The target, a DUF2185 domain-containing protein from a Chloroflexota bacterium: MGSKQQRWPFPVGPDARAATTKRIVHEGHPILAVVHDIDGDWEFIDNGPLELDDLMLVHLAHIVEHYPEVIEFADLPPGWEARRVDATSDWRRSPLTVEPN

The starting nanobody: QVQLQESGGGLVQPGGSLRLSCAASGFTVSTYNMGWFRQAPGKEREFVAASIPRRGIINYADSVKGRFTISTDNAKNTVYLQMNSLNSGDTAVYYCAADPSGSIMFFLPEAYSYWGQGTQVTVSS

Structure prediction before any mutation:
């Protein structure tokens, strides 16, 4: 243990809940959006349906372990998201907006 | 200043229908997640239906799919729950809830910051 304590990059602890999809966790689908909502919760989603049966909660540490690319977005302010079109596309950050029904 | 007031509950026979209303003030219903929850005696509050405007989706608990419909009237700033084919398992106090965050955790009561007082629905012959 020769280094300083590893720094956890997110503003909430590794055991904080995060919302994600079963496709990401169980089927290895790429994360296509990272959301830091105004309440301080984190969401990691793909481009598939977001029905009740598609969703699951995990510890934030689980996402970071399996998808370390999300560490880049630990500084995303509350009320912001980062999105990409597919797993090889560049990410784009933007404020969250409410889309009309 | 945000307020929610449910109405439209009552006694109904099995197979009957009711429409619940949730009048909102202090925000625009089309911009928040709006949810319906219910609580029967001796049970935990359970998810019924939600509108998630940021995602353009509507979700229902399995127990009510095909029988219940959530909708809004933006001119009246009111959310409705149309309940058809009611059975005794639908007896509960029904609550309207609002979540300004737009969370995809819409099925969890703790995602909602604002709650109405509830309206009783009783299904009995």

The site combined hydrophobic target residues (A19, L50, L52, L55, L57), acidic ones (D37, D39, D41, E43) and a loop carrying L96 and V98. The nanobody met it mainly through CDR2 and CDR3. Numbering runs sequentially along each chain and follows no antibody scheme. All structures and binding outcomes were computed, and none was measured. Each variant was built on the best design so far, called the reference, and compared with it.

According to the model, R to F at position 54 decreased binding. This CDR2 arginine had formed a salt bridge with target E43 and rested against L96 and V98. Phenylalanine cannot pair with an acid and only grazed target T97, so the cost probably involved both charge and packing.

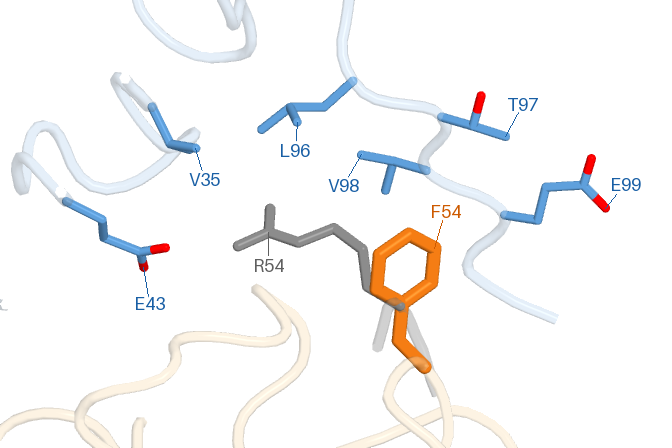
R to F at position 54 near target E43, L96 and V98, with the old side chain gray, the new one orange and target residues blue. Each close-up shows one of several predicted models, with close polar atoms joined by dashes; the description keeps to bonds found in a majority of the models.

Combining I to P at position 58, M to R at position 105 and F to Y at position 107 left the predicted complex about as stable. R105 formed a salt bridge with target D41, and Y107 still lay against target L52 and L55. However, binder I57 left target L50 and binder E110 lost its salt bridge to target R17. Gains and losses may have cancelled, and the reference stayed.

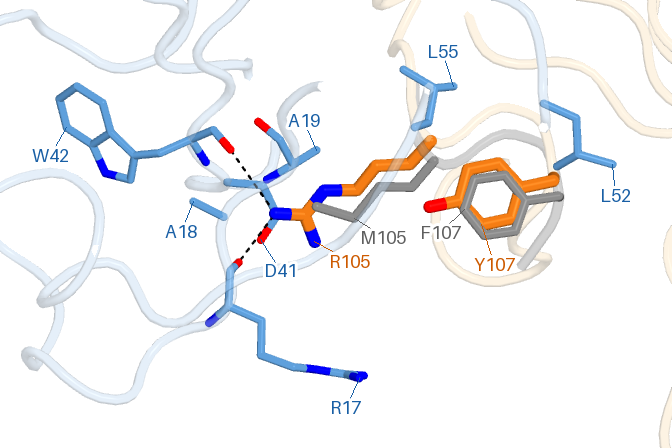
M to R at position 105 and F to Y at position 107, with target R17, D41, L52 and L55.

The variant with I to V at position 57, S to L at position 101 and S to W at position 103 suffered a large loss of predicted affinity. The shorter V57 no longer reached target L50, and L101 gave up a hydrogen bond to target D39 while touching I38, L96 and V98. W103 spread across target R17, A19, D41, E43 and L57. This added packing evidently did not compensate, though no single mutation could be blamed.

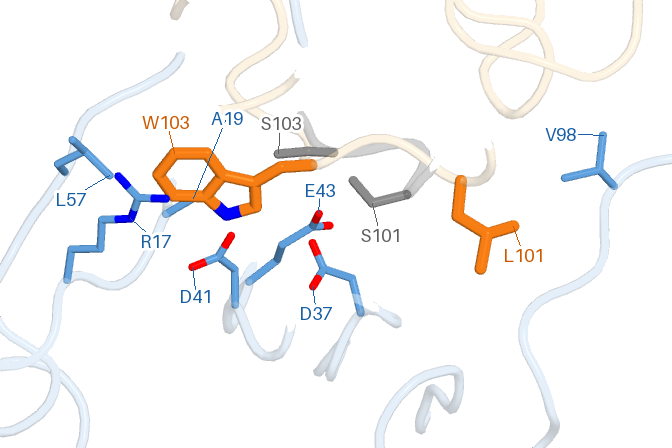
S to W at position 103 and S to L at position 101, with target A19, D41, E43 and V98.

With N to Y at position 59, P to R at position 100 and L to E at position 108, computed binding fell sharply. N59 had hydrogen-bonded to the backbone of target L52, whereas the other two positions had little or no contact. The variant could not be placed reliably, which left the cause open.

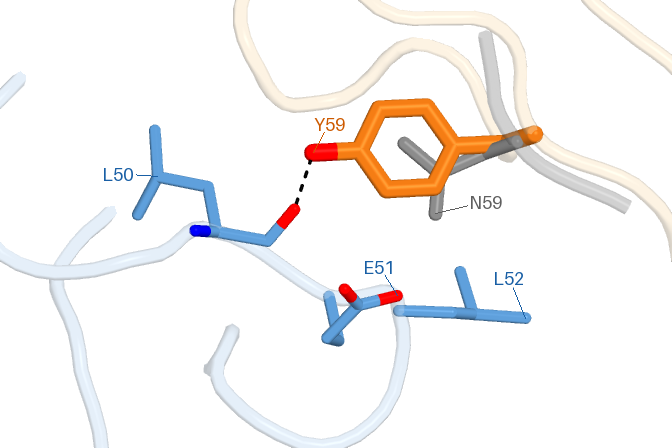
N to Y at position 59, with target L50, E51 and L52.

The predicted outcome for I to V at position 104 was a loss. This CDR3 residue kept its backbone hydrogen bond to target E43 but traded contact with target A19 for L55. Valine is one carbon smaller and may have filled the space less well.

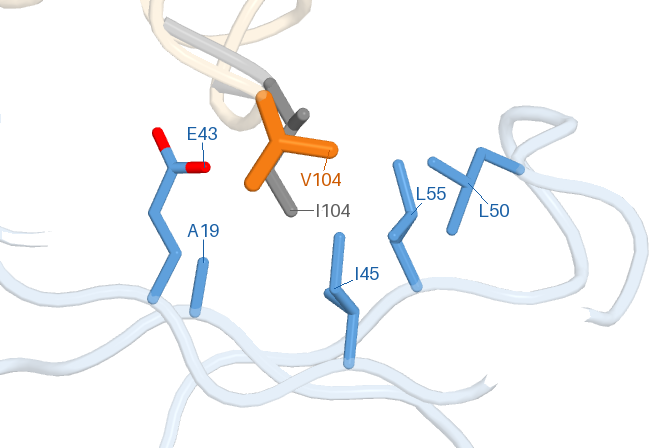
I to V at position 104, with target A19, E43 and L55.

Changing P to K at position 100 improved modelled engagement, and this variant became the reference. Proline had made no lasting contact, while lysine lay against target I38. Its positive charge may also have suited the acidic surroundings, although no salt bridge appeared.

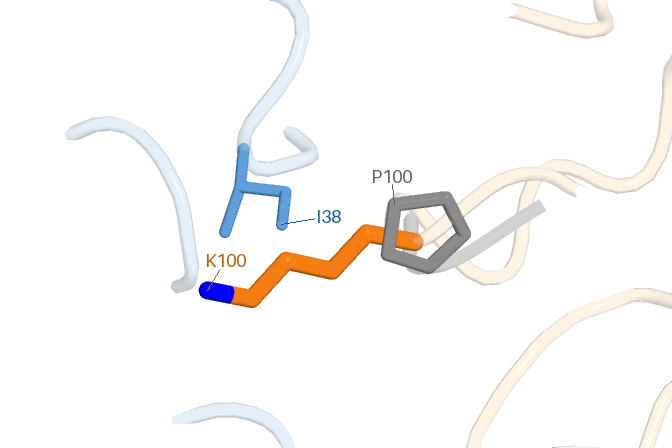
P to K at position 100, with target I38.

In the model, D to P at position 99 greatly decreased binding. It removed a like-charge approach to target D39, but binder K100 also left target I38, S101 lost its packing against target D39, and N59 lost a hydrogen bond to the backbone of target L50. Proline restricts the backbone and may have reshaped CDR3.

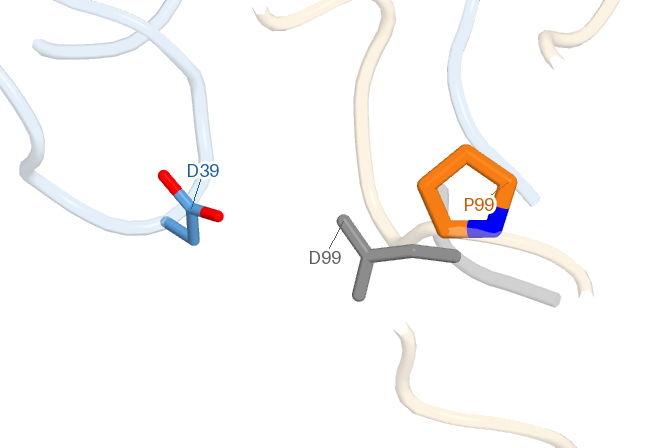
D to P at position 99, with target D39.

Replacing I with L at position 57 left predicted stability essentially unchanged. These equally sized hydrophobic side chains both rested on target L50, suggesting that branching mattered little here. The reference kept isoleucine.

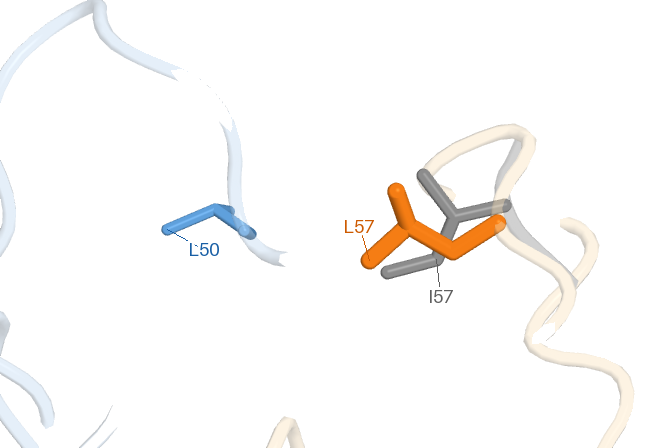
I to L at position 57, with target L50.

The variant carrying P to Y at position 53, R to N at position 54 and F to E at position 106 showed a steep drop in predicted affinity. No dependable binding arrangement emerged. It lacked the arginine that had paired with target E43 and put an acid where phenylalanine had met target L52 and L55, and either could have hurt.

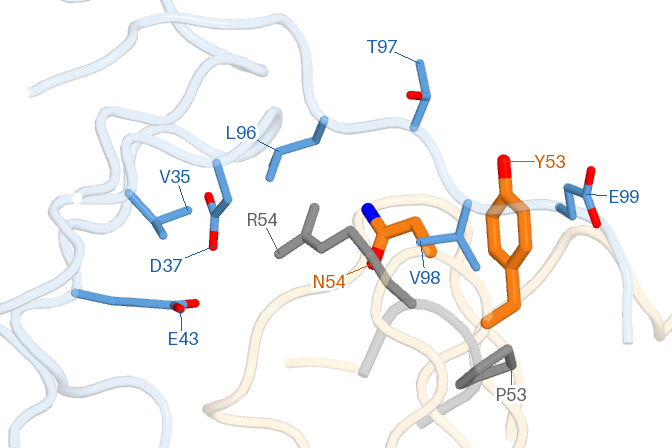
R to N at position 54 and P to Y at position 53, with target E43, L96 and T97.

For I to L at position 104, computed binding was flat, so isoleucine stayed. Leucine preserved the backbone hydrogen bond to target E43 and touched L50 in place of A19 and L55. Since leucine was tolerated and valine was not, size seemed more important than contact with A19 itself.

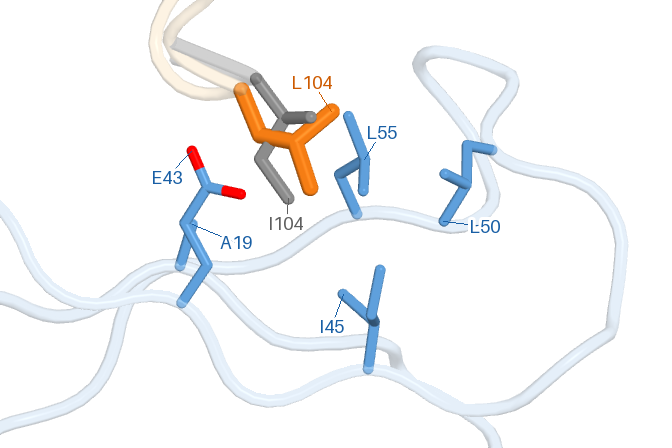
I to L at position 104, with target A19, E43, L50 and L55.

Taken alone, M to R at position 105 gave a predicted gain and was carried forward. Methionine had lain against target A18, A19, D41 and L57. Arginine retained the last two contacts, adding a salt bridge to D41 and a hydrogen bond to the backbone of target R17. Its long stem and charged tip seemed well matched to this mixed surface.

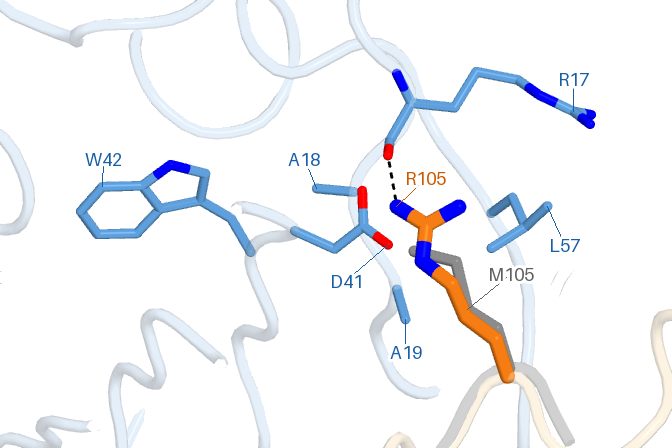
M to R at position 105, with target R17, D41 and L57.

Together, S to Y at position 30, I to P at position 57 and N to H at position 59 strongly reduced modelled engagement. Y30 in CDR1 gained a hydrogen bond to the backbone of the target's P100. In CDR2, however, P57 lost target L50, and H59 lacked asparagine's hydrogen bonds to the backbone of target L50 and L52. Those losses plausibly outweighed the new contact.

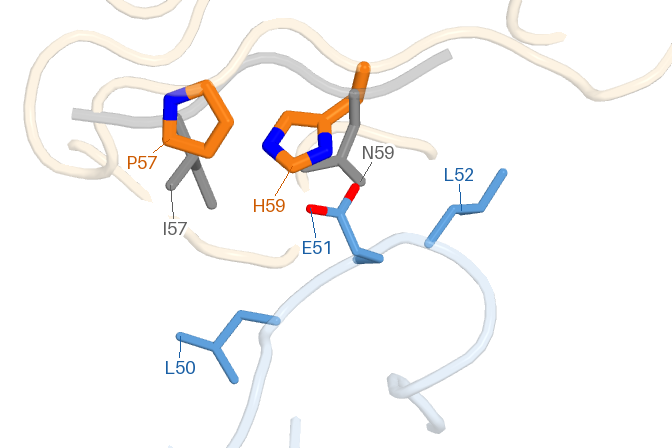
N to H at position 59 and I to P at position 57, with target L50, E51 and L52.

The model indicated that F to Y at position 106 decreased binding. Tyrosine hydrogen-bonded to the backbone of target L50 and L52 but stopped packing against L52. Meanwhile binder N59 lost its own bond to that residue, and R105 lost its salt bridge. The added hydroxyl may have competed for a partner that was already satisfied.

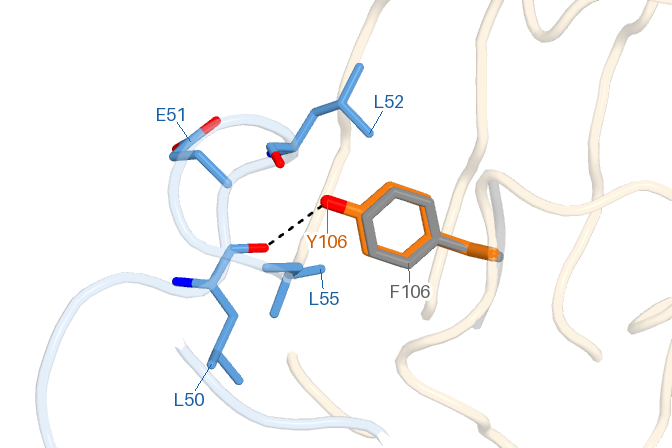
F to Y at position 106, with target L50, L52 and L55.

Combining R to K at position 55, R to G at position 105 and L to F at position 108 severely destabilized the predicted complex. The two arginines had paired with target E43 and D41, respectively, and glycine has no side chain to take over. With no trustworthy structure for the variant, the three effects could not be separated.

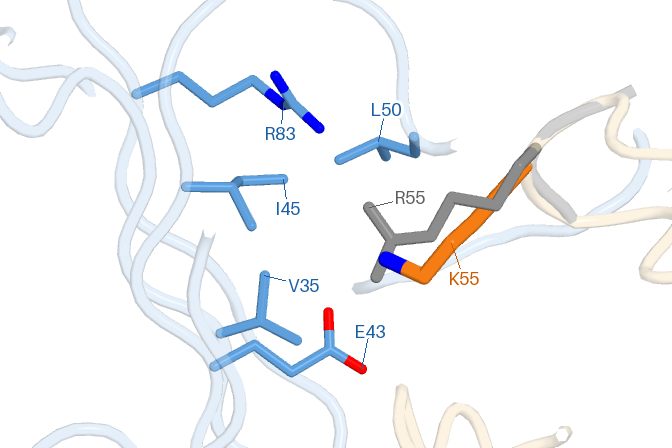
R to K at position 55, overlaid on the reference pose, with target E43, L50 and R83.

The variant with T to S at position 28, Y to W at position 32 and F to Y at position 107 gained predicted affinity and became the reference. Neither CDR1 position touched the target consistently, before or after. Y107 lay against target L52 and L55 as phenylalanine had, and binder R105 lost its salt bridge to target D41. These contacts did not explain the gain.

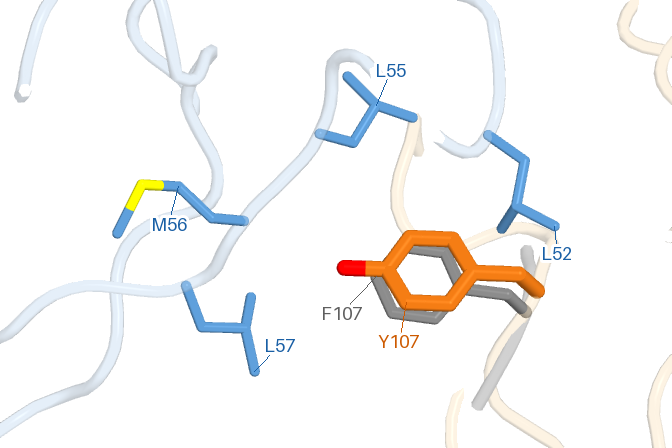
F to Y at position 107, with target L52 and L55.

For Y to Q at position 107, computed binding was far down, and the model found no convincing placement. Both aromatic residues had covered target L52 and L55. Flexible, polar glutamine was probably a poor substitute on that hydrophobic patch.

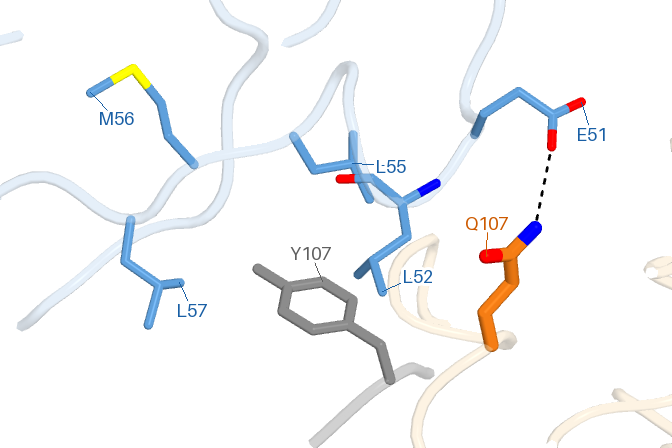
Y to Q at position 107, with target L52 and L55.

Against the reference, R to Y at position 105 was a predicted loss. Tyrosine touched target R17, A19, D41 and L57 and hydrogen-bonded to the backbone of A19 and W42, replacing arginine's bond to R17. As arginine outperformed both methionine and tyrosine, positive charge near D41 may have helped even without a steady salt bridge.

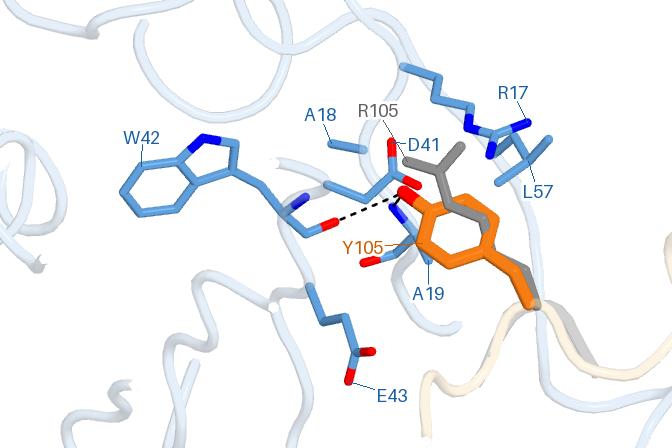
R to Y at position 105, with target R17, A19, D41 and W42.

With R to F at position 55, modelled engagement remained comparable, and arginine was kept. Phenylalanine gave up the salt bridge to target E43 but stayed on L50 and added I45. It also removed this position's like-charge approach to target R83, although binder R54 then came near that residue. Hydrophobic packing apparently offset the lost pairing.

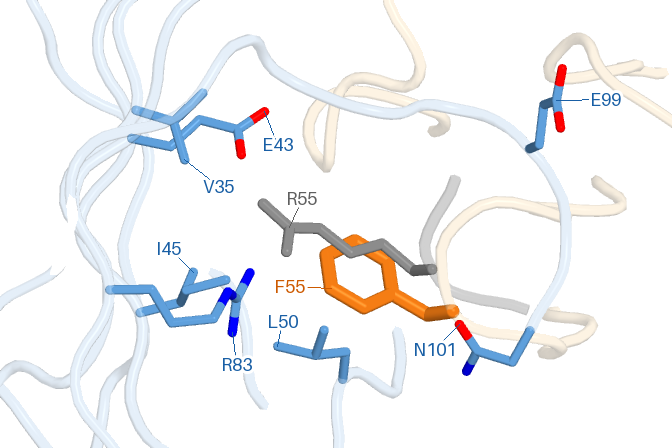
R to F at position 55, with target E43, I45, L50 and R83.

The best design carried T to S at position 28, Y to W at position 32, P to K at position 100, M to R at position 105 and F to Y at position 107. Its interface was confidently modelled, and it was predicted to bind far better than the start.

Its sequence: QVQLQESGGGLVQPGGSLRLSCAASGFSVSTWNMGWFRQAPGKEREFVAASIPRRGIINYADSVKGRFTISTDNAKNTVYLQMNSLNSGDTAVYYCAADKSGSIRFYLPEAYSYWGQGTQVTVSS

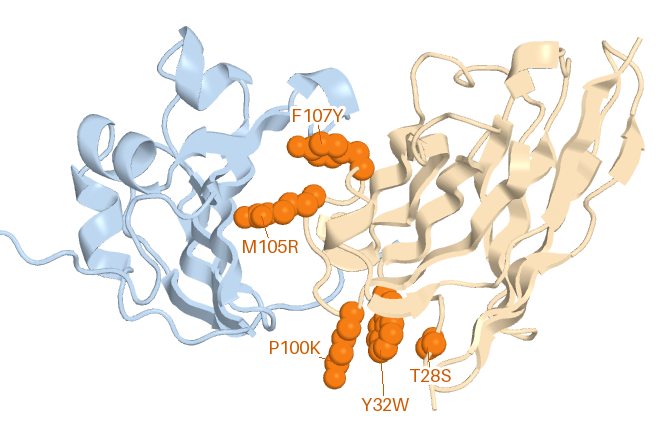
The final complex, with the target pale blue, the binder pale orange and side chains differing from the start as orange spheres.

Overall, the predictions favored a hydrophobic CDR3 core against the target's L52 and L55 patch: isoleucine or leucine at binder position 104, phenylalanine at 106 and an aromatic ring at 107. Around it they favored long, basic side chains, with K100 against target I38, R105 beside target D41 and R54 along target L96 and V98. Position 55 accepted arginine or phenylalanine, and 57 accepted isoleucine or leucine, all touching target L50. N59 appeared worth keeping for its hydrogen bonds to the target backbone, although it was never changed alone. The predictions argued against phenylalanine at 54, proline at 99, valine at 104, tyrosine at 105 or 106 and glutamine at 107, even where these added a contact or removed a repulsion.